Nanobody edits against a CYTH domain-containing protein

The surface that this nanobody covers on its target, a CYTH domain-containing protein from Bacteroidota, is made mostly of strands and loops. It offers nonpolar side chains, a few charges and backbone groups available for hydrogen bonding.

Target sequence: MPKEIERKFLVDKTLWQQLEKPQGTYLRQGYLSTDPARTVRVRIAGERAYLTIKGKTTGISRSEWEYPIPLADARALLDELIPASIEKRRYVIEFEGRHWEVDAFEGANQGLLVAELELQSEEEAFALPPGWTGRYQRMPAM

Starting nanobody: QVQLVESGGGLVQAGGSLRLSCAASGSLSDLDIVGWYRQAPGKQRELVAAILRTGNTQYADSVKGRFTLSRDNAKNTVYLQMNSLKPEDTAVYYCNVLELLFYWGQGTQVTVSS

The predicted pose of the binder on its target:
């Protein structure tokens, strides 16, 4: 069963503005099901689109199934069946050998900056970039 | 489908305090990020504060140091403690869940008189 294991953190706005950043990817997404036990998401990411199904989160992990779909279908789904969509720009930031995804939200969520790190296991240790905040669980160094 | 209901607004004099509540119909522990937003007459809705499931928070510059966001999973509620209120804090306050819920509720009115 495919699993998504990730940690989320809030990014300091001042430090973010000062950071040299790569080109971000525009994302538009919305939900056909918002039930936390079985979310169904349509997402446009640049010129590609996906249908993503996620199960209930247990700890920091959840089951995930993701399928490429035609961009035209994703646009139609978002326009016709999804009452509101989320817009954000996703940046990939490298820190100590890891690729962090930082989402800069737009529209109603303007001002929100969320960093995500995908992990191989719930016990995986990692360094947190300076100025990024989250409830960090201490893990033994390996 | 999870619903969020705002409450706790009212009329308060400048310098006063209020605590807003955002009650969830489902388990709050299933919600990654809860945000409080406000909209004053004639202005755009703005994010005021956000709290992760892990308890970490982020605040708008205009409220930093005066507002405190917390969550109580046992009560299925997110609280916004607003201290040192100013007339410019007058607005309808809304809570919402990032990425899952985009329907805005009725909100709760906060009015700060001088």
């Amino acid at each position: 069963m495919p699993k998504e294991i990730e940690r989320k953190f809030l990014v300091d706005k001042t430090l973010w503005q000062q950071l040299e950043k790569p080109q971000g990817t525009y994302l538009r997404q919305g939900y056909l099901s918002t039930d936390p036990a079985r979310t169904v998401r349509v997402r446009i990411a640049g010129e590609r689109a996906y249908l993503t199904i996620k199960g209930k989160t247990t700890g920091i992990s959840r089951s995930e199934w993701e399928y490429p779909i035609p961009l035209a279908d994703a646009r139609a789904l978002l326009d016709e069946l999804i009452p509101a969509s989320i817009e954000k720009r996703r940046y990939v930031i490298e820190f100590e050998g890891r690729h962090w995804e930082v989402d800069a939200f737009e529209g109603a969520n303007q001002g929100l900056l969320v960093a995500e790190l995908e992990l191989q296991s719930e016990e995986e240790a990692f360094a947190l970039p300076p100025g990024w905040t989250g409830r960090y669980q201490r893990m033994p160094a390996m | 489908q999870v619903q969020l209901v705002e409450s706790g607004g009212g009329l308060v004099q400048a310098g006063g305090s209020l605590r807003l509540s955002c009650a969830a119909s489902g388990s709050l522990s299933d919600l990654d990020i809860v945000g409080w937003y406000r909209q004053a007459p004639g202005k755009q809705r703005e994010l005021v504060a956000a709290i992760l499931r892990t308890g970490n928070t982020q605040y708008a510059d205009s409220v930093k140091g005066r507002f405190t966001l917390s969550r109580d999973n046992a009560k299925n509620t997110v609280y916004l403690q607003m201290n040192s209120l100013k007339p410019e804090d007058t607005a309808v306050y809304y809570c919402n869940v990032l990425e899952l819920l985009f329907y805005w509720g009725q909100g709760t009115q906060v009015t700060v008189s001088s």

All structures and binding changes here come from computer prediction, not laboratory measurement. Residues are numbered sequentially along each chain, without an antibody numbering scheme. Each variant is made from the template, the best design so far, beginning with the starting nanobody.

What does p.Thr57Leu, in the binder's CDR2 loop, do to predicted binding?

Prediction: The variant ranks better and becomes the template. Binder Thr57 only grazes target Leu10 and Thr133, whereas leucine rests against target Tyr136 and forms a backbone-to-backbone hydrogen bond with target Arg135. The binder shifts, and its Asn56 and Gln58 gain bonds to the target backbone at Leu10 and Gly111, respectively, while its Leu47 leaves target Leu112. Removing threonine's branch near the backbone may help the loop settle.

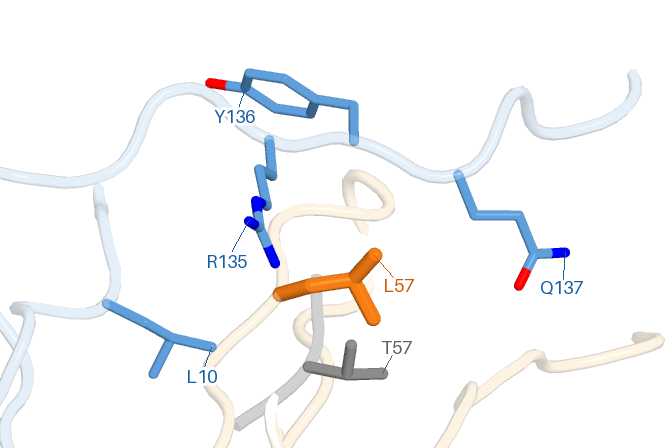
Close-up of p.Thr57Leu, with the old side chain gray, the new one orange, and target Leu10, Arg135, Tyr136 and Gln137 blue. Dashes in these pictures mark polar contacts in a single prediction; the text counts only contacts that most of the models share.

How do the CDR2 edits p.Leu52Val, p.Arg53Ile and p.Asn56Leu fare together?

Prediction: They underperform in silico, so the template stays. The shorter Val52 keeps target Lys8 and Leu10 but loses Phe9, and Ile53 gives up arginine's faint contact with target Met139. Binder Leu56 lies against target Phe9 and Tyr136 but cannot reproduce asparagine's hydrogen bonds to the target backbone at Leu10 and Arg135. Both packing and polar losses could matter, though no edit is isolated.

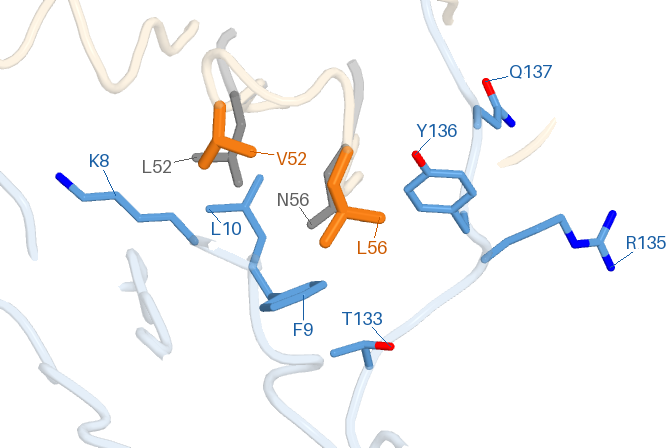
Edits p.Asn56Leu and p.Leu52Val, shown with target Lys8, Phe9, Leu10, Arg135 and Tyr136.

In CDR3, what follows from p.Leu100Met?

Prediction: The variant ranks about the same and is not kept. Like leucine, the flexible methionine touches target Tyr31 and Thr34, and it also reaches Thr39. Elsewhere, binder Gln58 loses its bond to the backbone of target Val11. The patch appears to accept either nonpolar side chain.

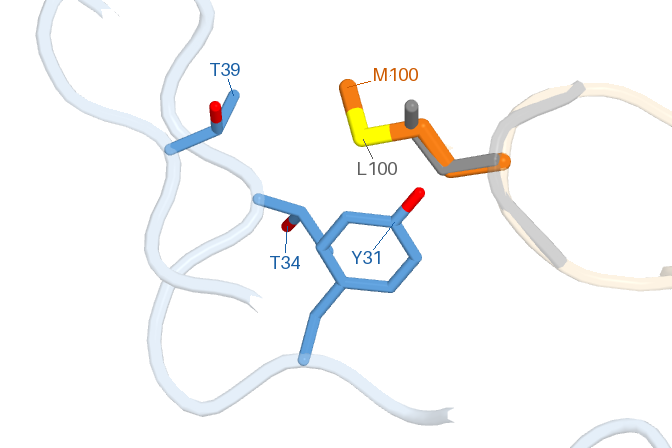
Edit p.Leu100Met beside target Tyr31, Thr34 and Thr39.

What happens when p.Leu57Phe puts an aromatic ring in CDR2?

Prediction: Computed binding is essentially unchanged, and the template keeps leucine. Phenylalanine only brushes target Leu10, Thr133 and Arg135, without leucine's backbone bond to Arg135 or its packing against Tyr136. The contacts do not explain the tie, which suggests that those two interactions are dispensable.

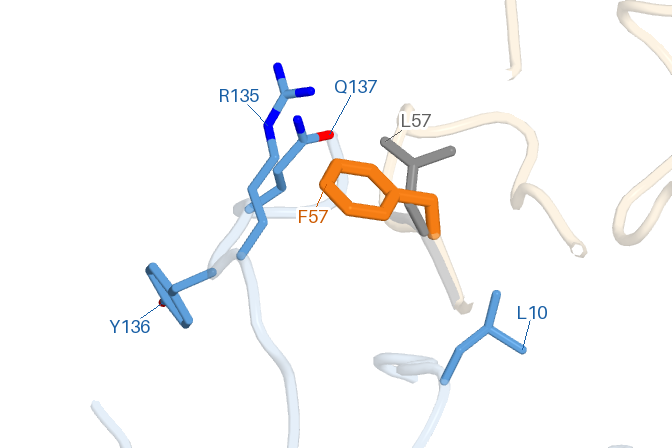
Edit p.Leu57Phe with target Leu10, Arg135, Tyr136 and Gln137.

How does the CDR2 edit p.Leu52Pro compare with the template?

Prediction: It ranks far worse and is dropped. Leucine spans target Lys8, Phe9 and Leu10, while proline reaches only Leu10. The binder moves, its Ile33 parts from target Leu112, and its Gln58 and Asp61 lose hydrogen bonds to target Gly111 and Thr14. Proline's short reach and constrained backbone may both disturb the fit against this strand.

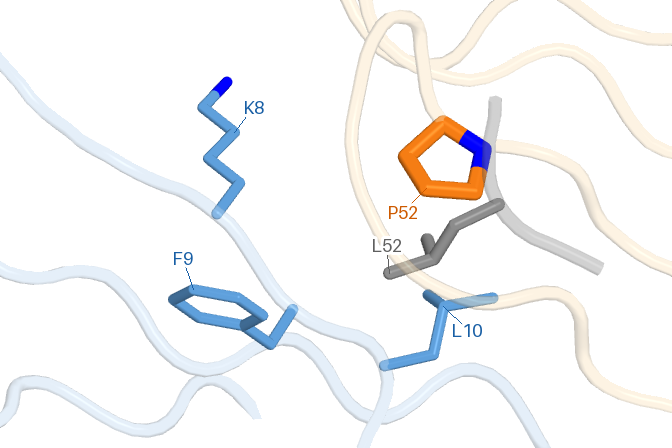
Edit p.Leu52Pro next to target Lys8, Phe9 and Leu10.

What comes of combining p.Leu52Phe in CDR2 with p.Asn96Ser and p.Leu100Met in CDR3?

Prediction: The combination is predicted to impair binding greatly, and the template stands. Binder Phe52 keeps leucine's partners and adds target Val114, Ser96 loses a slight touch on target Asn109, and Met100 adds target Thr39. Binder Asn56 and Gln58 lose their bonds to the target backbone at Leu10 and Gly111. Since the methionine edit is neutral alone, suspicion falls on the other two or on the combination. The bulky ring might displace neighbouring CDR2 residues.

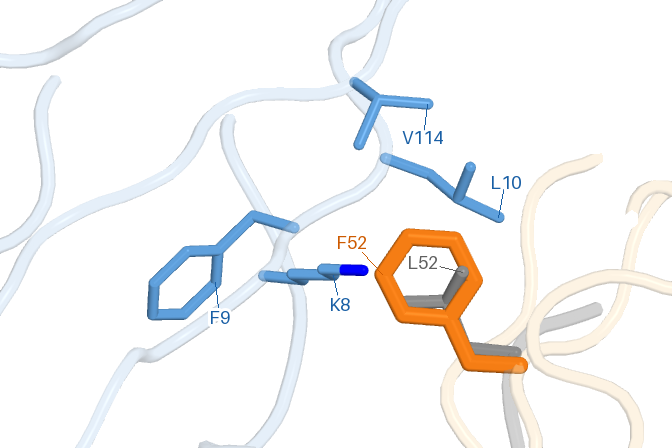
Edit p.Leu52Phe among target Lys8, Phe9, Leu10 and Val114.

Where does p.Gly55Glu, which adds a negative charge to CDR2, rank?

Prediction: It ranks roughly level with the template, which remains in place. Glycine's backbone bonds to that of target Gln137, whereas glutamate only skims target Arg135, Tyr136 and Gln137. The contacts leave unclear why losing the bond costs so little.

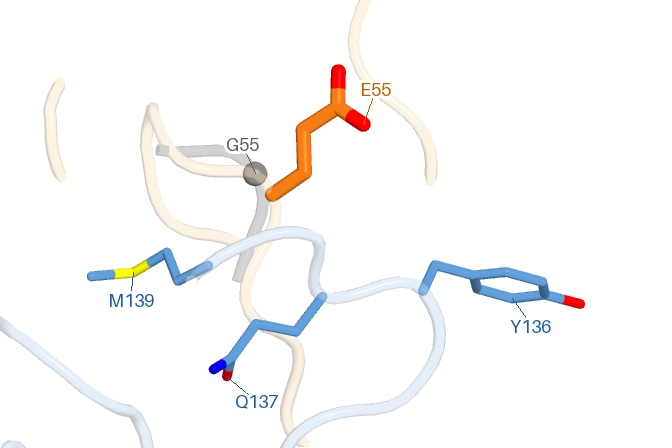
Edit p.Gly55Glu near target Tyr136, Gln137 and Met139.

What is the effect of a positive charge in CDR2, through p.Leu57Arg?

Prediction: The variant performs about equally in silico and is not adopted. Arginine lightly touches target Leu10 and Thr133, giving up the bond to Arg135 and the packing on Tyr136. With leucine, phenylalanine and arginine ranking alike, the earlier gain may owe more to removing threonine than to a particular leucine contact.

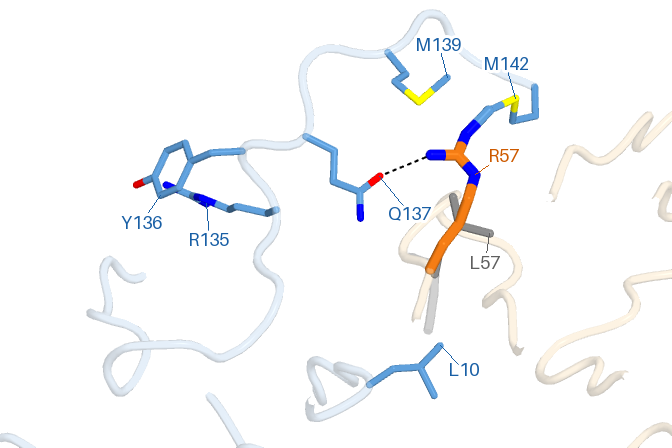
Edit p.Leu57Arg with target Leu10, Arg135, Tyr136, Gln137, Met139 and Met142.

How does shortening a CDR2 amide with p.Gln58Asn affect the design?

Prediction: The edit is predicted to improve binding and joins Leu57 in the template. Asparagine retains the packing on target Leu10 and the hydrogen bond to the backbone of Val11, but not the bond to Gly111. Binder Leu47 now meets target Leu112, binder Ala50 meets target Leu10, and the backbone of binder Leu57 bonds to target Thr133. A shorter link to Val11 plausibly draws the surrounding surfaces together.

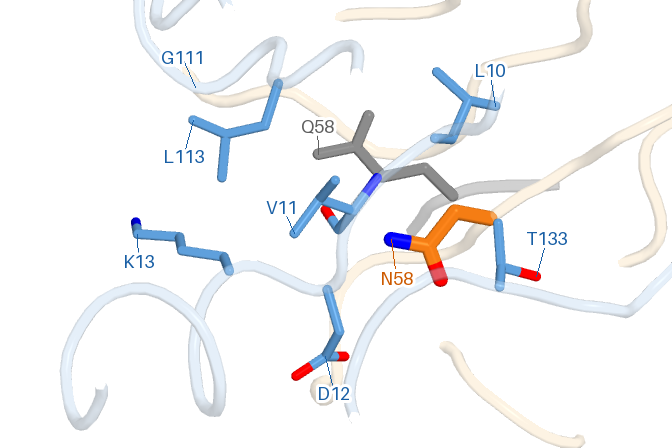
Edit p.Gln58Asn, shown with target Leu10, Val11, Asp12, Gly111 and Thr133.

What does lengthening an acidic CDR1 side chain with p.Asp32Glu do?

Prediction: The ranking hardly moves, so the template keeps aspartate. Both residues lie against target Lys8 and form a salt bridge with it. The flexible lysine can probably accommodate either length.

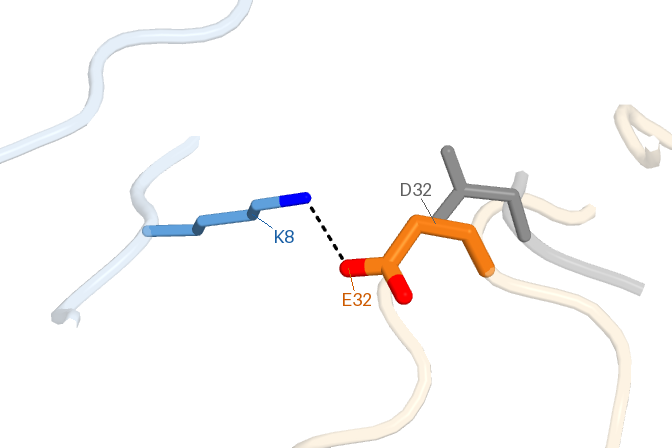
Edit p.Asp32Glu beside target Lys8.

How does a variant carrying p.Thr54Ser, p.Asn56Gln and p.Leu57Thr in CDR2 perform?

Prediction: It ranks worse and is set aside. Binder Ser54 loses a faint contact with target Tyr136. Binder Gln56 keeps the bond to target Leu10 but loses the bond to Thr133 and the packing on Tyr136. Binder Thr57 merely grazes target Leu10, surrendering leucine's contacts with Thr133 and Arg135 through Gln137, and the binder shifts. Restoring threonine probably contributes, given the first variant, but its share cannot be separated.

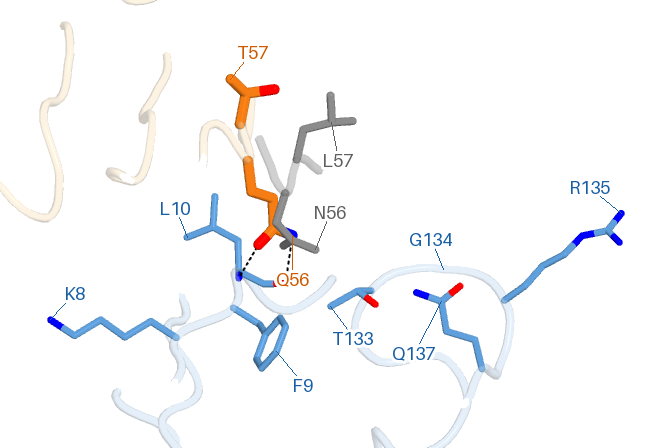
Edits p.Asn56Gln and p.Leu57Thr with target Phe9, Leu10, Thr133, Arg135 and Gln137.

What results from p.Leu52Lys in CDR2?

Prediction: Lysine underperforms in silico, and leucine stays. The new side chain touches target Lys8 and bonds to its backbone, but no longer covers Phe9 and Leu10. The binder repositions, and its Asp32 loses the salt bridge to target Lys8. A positive charge seems poorly suited to a nonpolar patch beside another lysine.

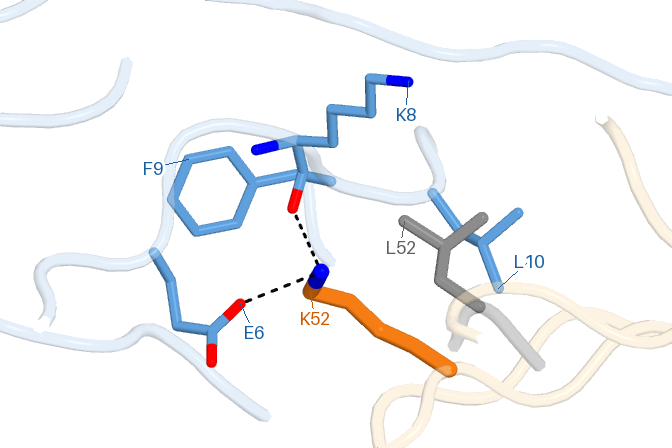
Edit p.Leu52Lys near target Glu6, Lys8, Phe9 and Leu10.

What happens when p.Leu31Phe and p.Ile33Val in CDR1 accompany p.Gly55Phe in CDR2?

Prediction: This variant outperforms the template in silico, and all three edits carry forward. Binder position 31 has no consistent target contact before or after, and Val33 meets target Leu112 as isoleucine does. Binder Phe55 keeps the backbone bond to target Gln137 and adds packing against it. Binder Tyr37 gains a bond to the backbone of target Asn109, while Asp32 loses packing on target Lys8 but retains the salt bridge. The ring's added surface may help, though no single edit can be credited.

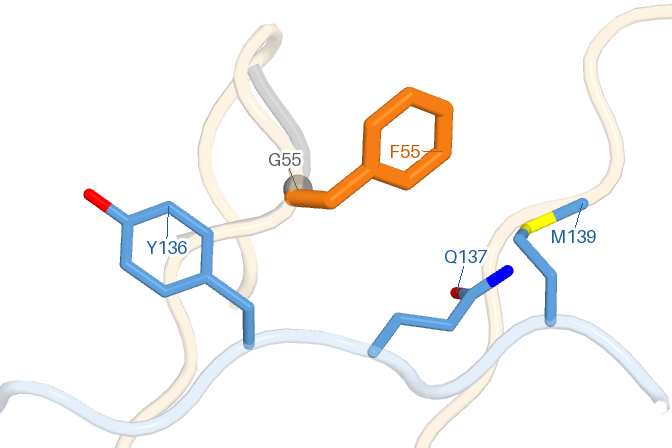
Edit p.Gly55Phe alongside target Tyr136, Gln137 and Met139.

How does exchanging an amide for a hydroxyl in CDR2, with p.Asn58Thr, turn out?

Prediction: It is predicted to impair binding, so asparagine remains. Threonine still rests on target Leu10 but lacks the hydrogen bond to the backbone of Val11. Its hydroxyl probably cannot reach a partner that both asparagine and glutamine can.

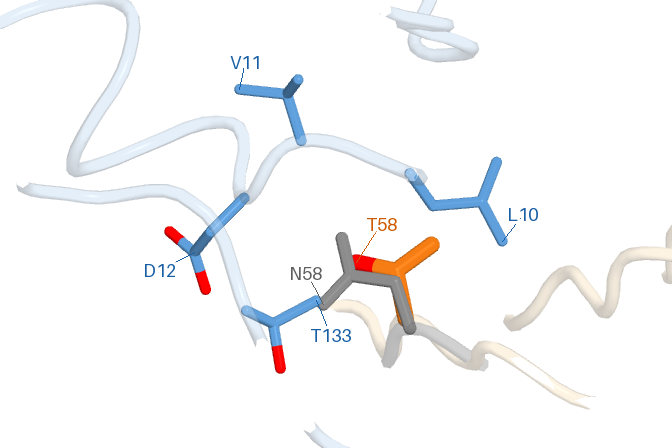
Edit p.Asn58Thr with target Leu10, Val11, Asp12 and Thr133.

What does p.Ala50Val do at the start of CDR2?

Prediction: The variant ranks far worse, leaving the template unchanged. Alanine touches target Leu10, and valine touches both Leu10 and Leu112. However, binder Ile51 and Phe55 lose their packing on target Gln137, and Phe55 also loses its backbone bond there. The extra bulk may act as a wedge in a closely fitted spot.

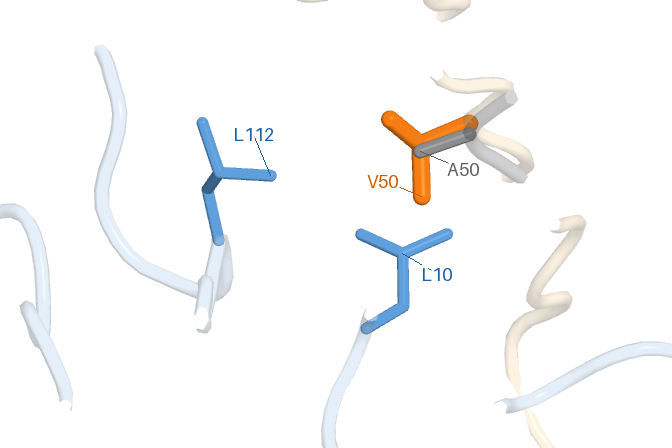
Edit p.Ala50Val next to target Leu10 and Leu112.

How does the CDR2 edit p.Asn56Gln fare alone?

Prediction: It underperforms in silico and is not kept. Glutamine preserves asparagine's packing on target Phe9 and Tyr136 and its bonds to the backbone of Leu10 and Thr133, adding packing on Leu10 and a bond to the backbone of target Trp132. Yet binder Leu57 and Asn58 lose their bonds to target Thr133 and Val11. The longer side chain appears to gain contacts at its neighbours' expense.

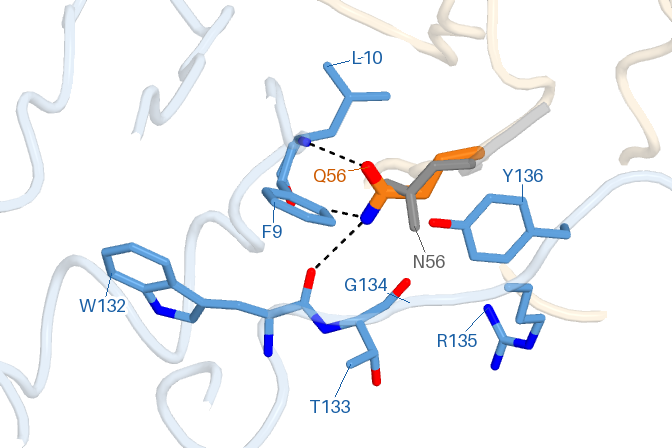
Edit p.Asn56Gln among target Phe9, Leu10, Trp132, Thr133 and Tyr136.

The best design overall carries p.Leu31Phe, p.Ile33Val, p.Gly55Phe, p.Thr57Leu and p.Gln58Asn. It ranks far better than the starting nanobody, and its interface is predicted with confidence.

Final sequence: QVQLVESGGGLVQAGGSLRLSCAASGSLSDFDVVGWYRQAPGKQRELVAAILRTFNLNYADSVKGRFTLSRDNAKNTVYLQMNSLKPEDTAVYYCNVLELLFYWGQGTQVTVSS

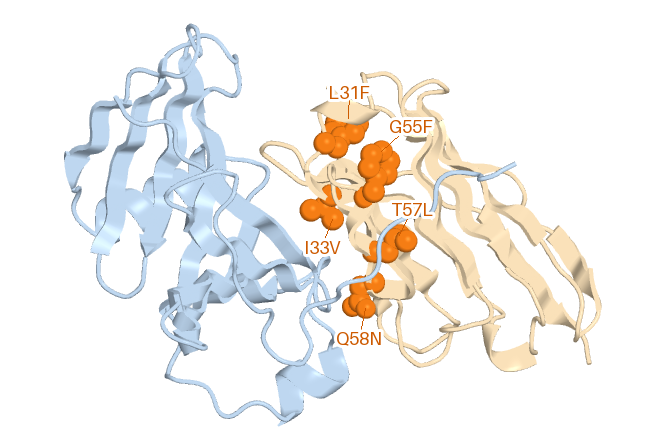
The whole final complex, with the target pale blue, the binder pale orange and side chains that differ from the start as orange spheres.

The predictions favor a binder whose CDR2 fits closely against the target's Lys8 to Val11 segment and its Thr133 to Gln137 loop. On the binder, that means a small alanine at 50, a nonpolar leucine at 52, and short asparagine amides at 56 and 58 to bond with the target backbone. Position 57 accepts leucine, phenylalanine or arginine, and Phe55 is favored in company with Phe31 and Val33.

Around this core, either acidic residue at binder position 32 pairs with target Lys8, and leucine or methionine at 100 covers target Tyr31 and Thr34. Binder Leu47, Leu98, Leu101 and Phe102 supply further nonpolar packing in the model, although no variant tests them.

The predictions disfavor valine at binder position 50, proline or lysine at 52, glutamine at 56, and threonine at 57 or 58. Valine or phenylalanine at 52 and leucine at 56 are suspect too, but appear only in combinations. On this surface, an added contact is not expected to help if it costs neighbouring residues their hold on the target.